Client: The target is phenylphosphate carboxylase subunit delta from Gemmatimonadota, or possibly one domain of it: MSSISAESARKVRVVLLDVDGVMTDGGLYYSASDRGEAEGRRFHVHDGLAVHMLRRAGVEVAVVSGKISAPVRKRAESLGIVEIHQVSAFGKLEAVDGILRRLGATWDEAAFLADDLADLPVLREVGLPAAVANAVPEVREAAGWLGEVPGGAGAVREFAEALLKGRGEWASLVEGYVAECVEHWRSKQGE

The starting binder is a nanobody, numbered sequentially along its chain: QVQLQESGGGLVQSGGSLRLSCAASRNISRFYAIGWYRQAPGNQRELVASITDFGITIYVDSVKGRFTISRDIAENTVYLQMNSLNPEDTAVYYCKGSQARFGKESDYWGKGTQVTVSS

Predicted complex (target, then binder):
Amino acid sequence: MSSISAESARKVRVVLLDVDGVMTDGGLYYSASDRGEAEGRRFHVHDGLAVHMLRRAGVEVAVVSGKISAPVRKRAESLGIVEIHQVSAFGKLEAVDGILRRLGATWDEAAFLADDLADLPVLREVGLPAAVANAVPEVREAAGWLGEVPGGAGAVREFAEALLKGRGEWASLVEGYVAECVEHWRSKQGE
Amino acid sequence: QVQLQESGGGLVQSGGSLRLSCAASRNISRFYAIGWYRQAPGNQRELVASITDFGITIYVDSVKGRFTISRDIAENTVYLQMNSLNPEDTAVYYCKGSQARFGKESDYWGKGTQVTVSS
């Protein structure tokens, strides 16, 4: 399991996520009927909790995807993600620059988790370029962090955990989550 | 610049029910916690029920089993279902949302809605 140095982890204020091949396995699910086509995506639940953990740590999370997709927007919104950008590959630099300006963050304070060539322009500019296990060779070579978990199988969780461990914050975030679960259980017990 | 607007308060007989709504001007999933507080005359404002970004709900002892907090992310609304009301529940009920960006916390309050429970 790859680690992230404390120095690198402390710089990261924004985590940018590609979707297909990162939050998903890269597969598209089509169904067709007399009423038209529908498409789907499968998201891993471990990644959902990881996004909440990042946000609890004060790290902003943004989605920068190469394809317009209602399931992607719905997933991101359910996780409280404000910056959802579904743009072409050549539009990703502009989208990321816009995100960073709105947040008052620098490129050196950004991490980008990617799997494919479309993300290379952004990966070469961010302070922490990251690759999932299924990333193509060029992306793996550009990365400063390499994951062992494929997209759609918990890759976002793996990265978030490594980042938060590098910041020294993972253990306390886990204890905080457990404490909330215990408080929920106690708050339902009558007395 | 988040705005919270409560509704659903009113006068109800003891044993009755009310449902309060808190409509947010922005995506409620952005809050780390959003919930209901109440203030009776002469008292401090106190927590009633809360729901966190994990979806975990917490209730104070005096309302357990009678009140249910829930949220509808698509409608940007948090609800408080209040059952088996008694006169001790009479108060102004406030919605509060807590948000943090880059570790800086901000609290947002609604204007409140009056709940009056007659004996």

Where does it sit?

Consultant: On a largely helical surface. The binder's CDR1 lies near target R55, R56 and E77, its CDR2 runs from H52 and R56 along the helix bearing Y177, E180 and H184, and its CDR3 reaches R13, E60 and L103. All structures and outcomes here are computational predictions, not measurements.

Client: Take R30S+I58S. Binder R30, in CDR1, makes a backbone hydrogen bond to target R55 and rests against V82; I58, in CDR2, touches target E183. Does binding get worse or better?

Consultant: Worse, most likely, and the binder has no reliable placement. Two short serines probably cover less surface, though either could be responsible.

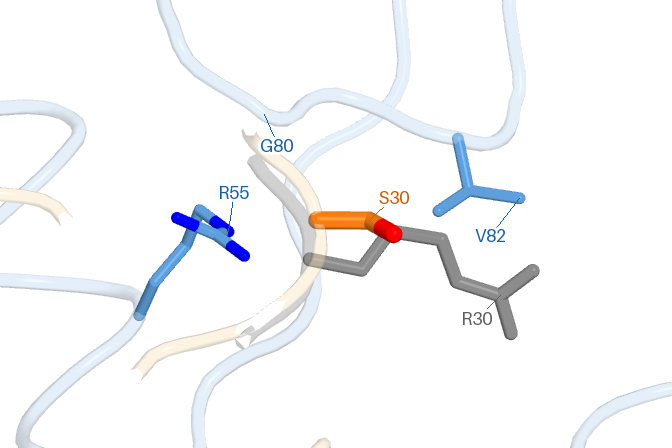
R30S near target R55, G80 and V82, with the old side chain gray, the new one orange and target residues blue. Throughout, dashed lines are the polar contacts of just the one model drawn; the text counts only contacts that most of the models share.

Client: Binder A33 in CDR1 and A100 in CDR3 make no consistent target contact. With A33E+A100G, does the binder become less sticky?

Consultant: Yes, far less sticky in the prediction, with its position uncertain. Contacts don't explain this; the added charge or the flexible glycine might disturb the loops.

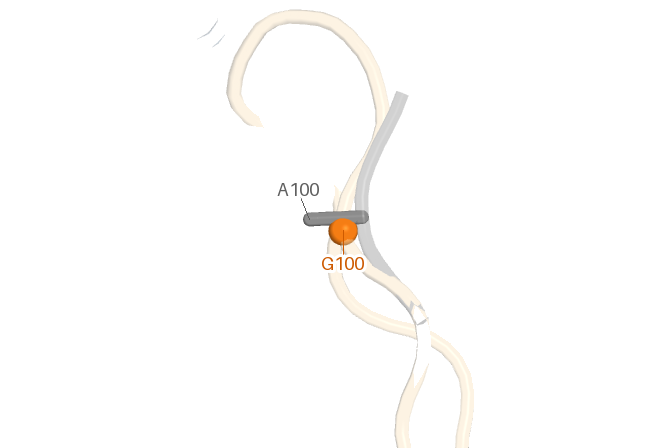
A100G, laid onto the earlier design's pose, with no target residue close enough to draw.

Client: What about I58F alone, replacing the isoleucine against target E183? Does it bind more tightly than the starting design?

Consultant: No; predicted binding is much weaker, and no dependable arrangement emerges. The larger ring may be hard to accommodate among this design's neighboring side chains.

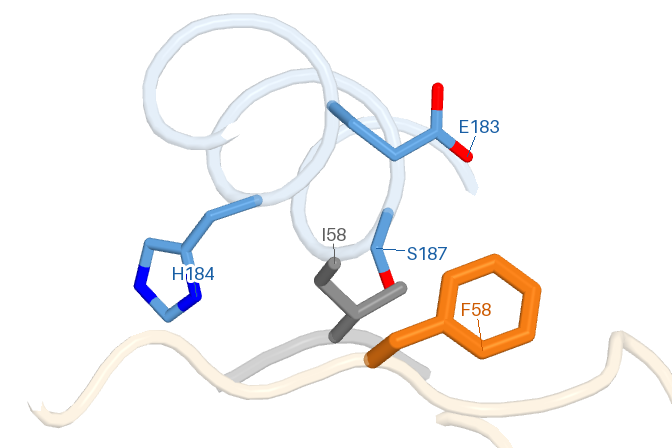
I58F beside target E183, H184 and S187.

Client: In CDR2, binder T52 lies against target E180 and hydrogen-bonds to it. In CDR3, F102 contacts target R13, E60 and L103. Is T52A+F102S worse or better?

Consultant: Much worse, most likely, without a settled binding mode. Alanine cannot make that side-chain hydrogen bond and serine cannot cover what a ring covers, so either loss could matter.

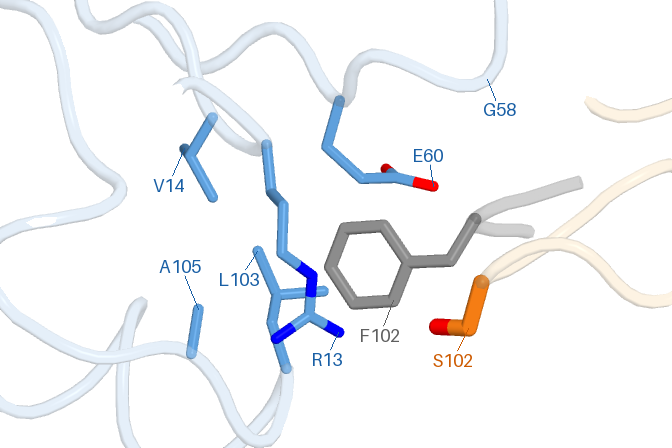
F102S, laid onto the earlier design's pose, near target R13, E60 and L103.

Client: Binder Y32, in CDR1, leans on target R56. Does Y32F make the binder less sticky?

Consultant: No, it is predicted to become stickier, making this the best design so far. F32 lies against both R55 and R56 of the target. Binder R30 gains a salt bridge to target E60 and a hydrogen bond to the G80 backbone, while binder D53 gains a salt bridge to R55. Dropping the hydroxyl may let the ring settle against the arginines and its neighbors find partners.

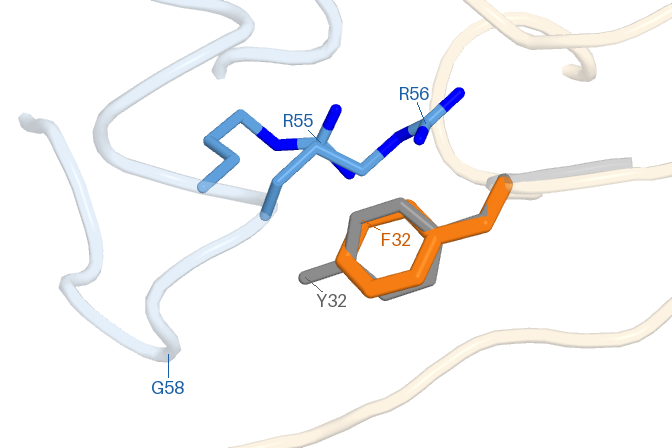
Y32F beside target R55, R56 and G58.

Client: Keeping Y32F, consider F54R. Binder F54, in CDR2, sits among target L49, H52, R56, Y177 and E180. Is binding tighter?

Consultant: No; it is expected to be far weaker, and the complex is poorly defined. This partly hydrophobic pocket plausibly prefers a ring, and arginine would bring positive charge close to target R56.

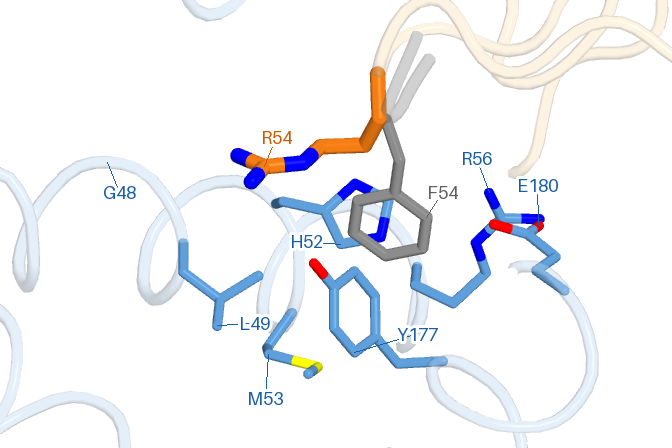
F54R among target L49, H52, M53, R56, Y177 and E180.

Client: Binder T57, in CDR2, hydrogen-bonds to target H184 through both backbone and side chain. G103, in CDR3, only grazes target G58. Worse or better with T57I+G103S?

Consultant: Much worse, most likely, with no trustworthy fit. Isoleucine lacks threonine's hydroxyl, and serine may restrict a turn that glycine allows. Their effects can't be separated.

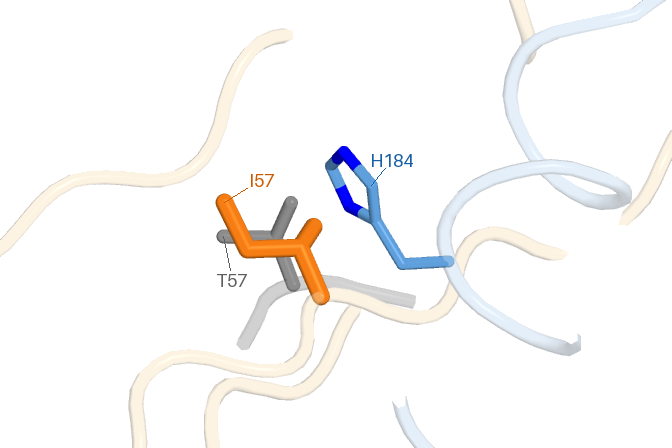
T57I, laid onto the earlier design's pose, beside target H184.

Client: Binder F32 lies against target R55 and R56, and F102 now touches target R13, V14, E60 and L103. Does F32D+F102H make it less sticky?

Consultant: Yes, far less by prediction, and its placement is unresolved. Aspartate might seem a natural partner for arginines, but it gives up the ring's broad surface, while histidine is more polar beside V14 and L103. Either could hurt.

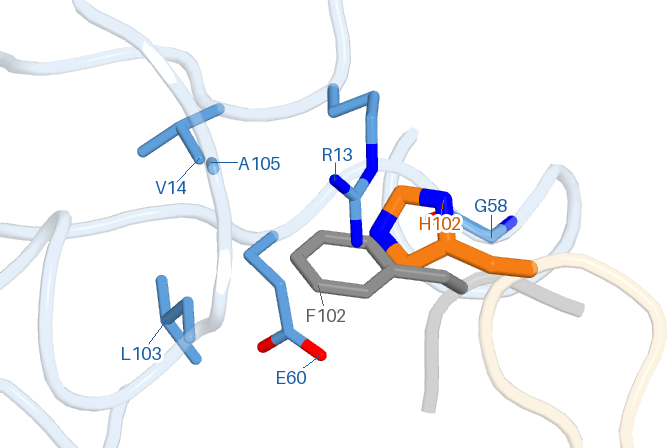
F102H near target R13, V14, E60 and L103.

Client: T52W+T57H replaces the binder threonines that hydrogen-bond to target E180 and H184. Does it bind more tightly than the best design so far?

Consultant: No; modelled binding is much weaker, with no clear orientation. Bulky rings may crowd the helix where small hydroxyl-bearing side chains fit.

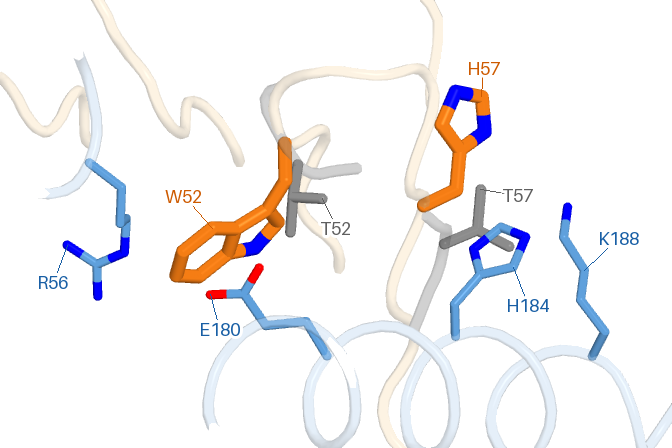
T52W+T57H near target R56, E180, H184 and K188.

Client: Binder R101, in CDR3, forms a salt bridge with target E60 in the starting design but now rests on L103. Does R101F make binding worse or better?

Consultant: Most likely neither, so it isn't kept. F101 touches target E60 and L103, and binder R30 gains contact with target R55. The positive charge at 101 seems dispensable, perhaps because R30 already pairs with E60.

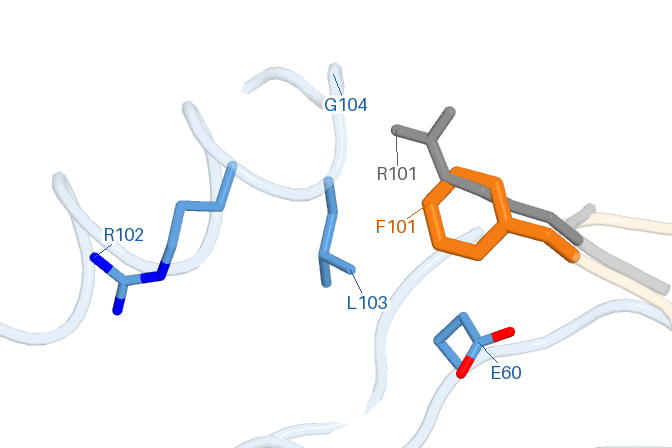
R101F near target E60, R102, L103 and G104.

Client: Binder D53, in CDR2, forms salt bridges with target R55 and R56, and I58 still touches target E183. Is D53N+I58L less sticky?

Consultant: Yes, predicted to be far less sticky, with no firm placement. Asparagine keeps the size but loses the charge that suits those arginines. That is a plausible cause, though leucine's different branching could contribute.

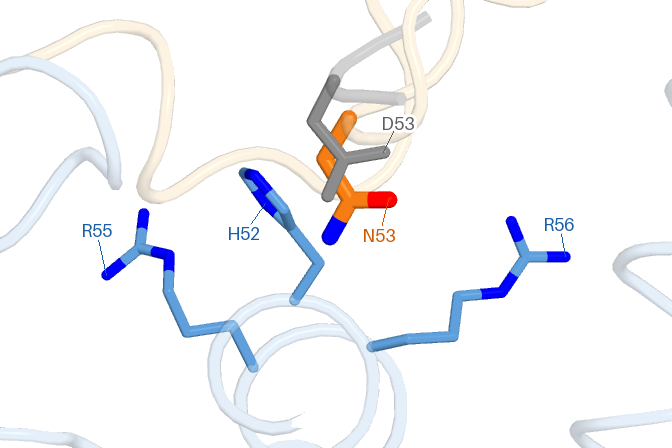
D53N near target H52, R55 and R56.

Client: D53F+F102L changes that same aspartate, plus the binder ring against target R13, V14, E60 and L103. Does it bind more tightly?

Consultant: No; computed binding is far weaker, and the geometry is uncertain. Phenylalanine cannot form the salt bridges, and leucine may not reproduce a flat ring's fit. Neither substitution is isolated.

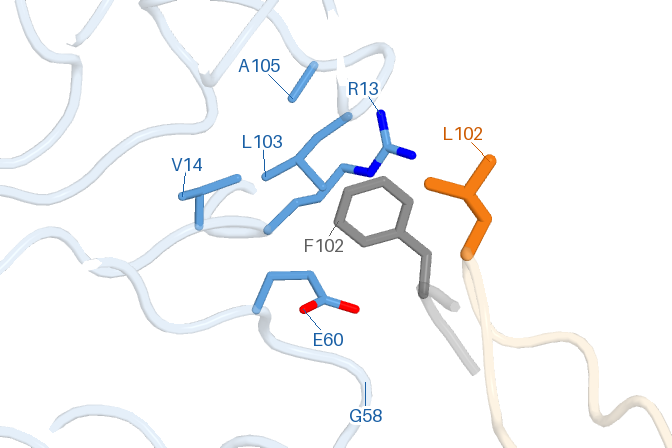
F102L, laid onto the earlier design's pose, near target R13, V14, E60 and L103.

Client: Binder N27, in CDR1, hydrogen-bonds to the backbone of target E77, and R101 rests on target L103. Worse or better with N27M+R101I?

Consultant: Better, most likely, and both substitutions join Y32F in the best design so far. M27 lies against target E77 and G80, while I101 just brushes E60. Binder S29 trades a hydrogen bond to the target's S78 backbone for one to E77's, and binder I58 reaches target H184. Methionine may add surface while serine takes over the hydrogen bond, but the credit belongs to the pair.

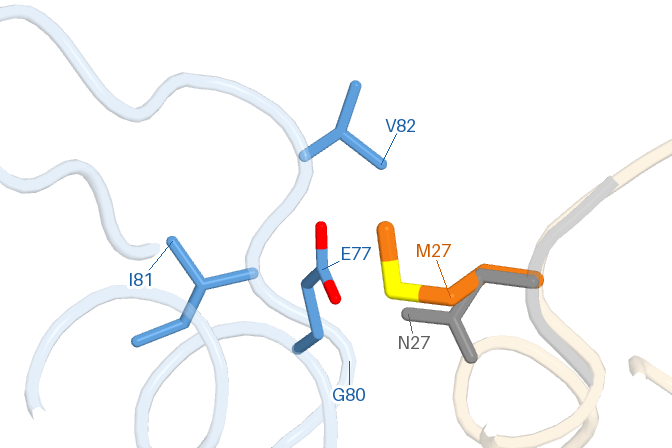
N27M beside target E77, G80, I81 and V82.

Client: On that design, binder I56 in CDR2 contacts target Y177, E180, C181 and H184, and I58 contacts E183 and H184. Does I56F+I58F make it less sticky?

Consultant: No, the prediction is stickier, so both are carried forward. F56 keeps the same partners and F58 adds target E180, although binder T52 loses its packing against E180 and framework K64 loses a hydrogen bond to the target's R186 backbone. The rings may cover the helix more fully. Since I58F alone fares much worse in the starting design, its effect seems to depend on F56 or the earlier substitutions.

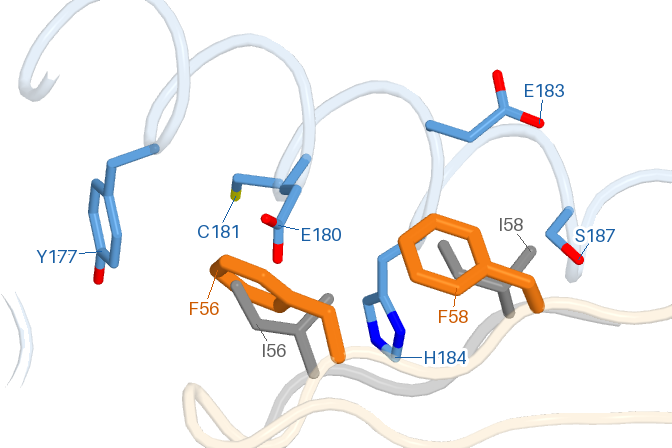
I56F+I58F along target Y177, E180, C181, E183, H184 and S187.

Client: Binder F54 still sits among target L49, H52, R56, Y177 and E180, and Q99 in CDR3 has no consistent contact. Does F54Y+Q99F bind more tightly than the best design so far?

Consultant: No, predicted binding is essentially unchanged, and neither is kept. Y54 has the same partners, suggesting the pocket tolerates a hydroxyl, and F99 finds no lasting partner. Binder R30 gains contact with target R55 and V82, and T52 with E180, but D53 loses its salt bridge to R55; these shifts may cancel.

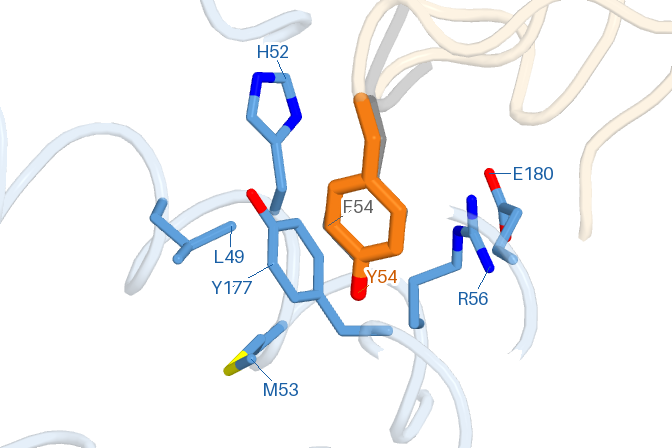
F54Y among target L49, H52, M53, R56, Y177 and E180.

Client: Which design is best overall?

Consultant: The one carrying N27M+Y32F+I56F+I58F+R101I. It is predicted to bind far better than the start, with moderate confidence in its interface: QVQLQESGGGLVQSGGSLRLSCAASRMISRFFAIGWYRQAPGNQRELVASITDFGFTFYVDSVKGRFTISRDIAENTVYLQMNSLNPEDTAVYYCKGSQAIFGKESDYWGKGTQVTVSS

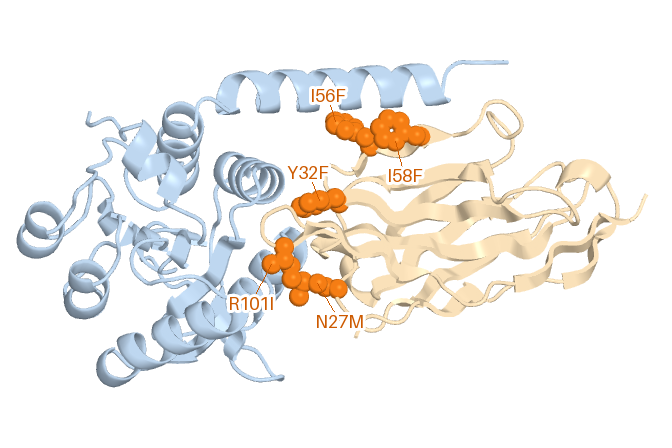
The final complex, target pale blue and binder pale orange, with side chains that differ from the start as orange spheres.

Client: So what does this target want from a binder?

Consultant: The predictions favor aromatic surface with well-placed polar partners. Binder F32 suits target R55 and R56, phenylalanine or tyrosine at 54 suits the pocket between L49 and Y177, and F56 with F58 suits the helix around E180 and H184. They also favor keeping binder D53 against the target's arginines, R30 near E60, small hydrogen-bonding threonines at 52 and 57, and F102 against V14 and L103, though that evidence comes from paired substitutions. Binder M27 is favored together with I101, and position 101 seems tolerant.

They disfavor arginine at 54, F58 alone in the starting design, and combinations that remove the charge at 53, replace the threonines, or give up the rings at 32 or 102.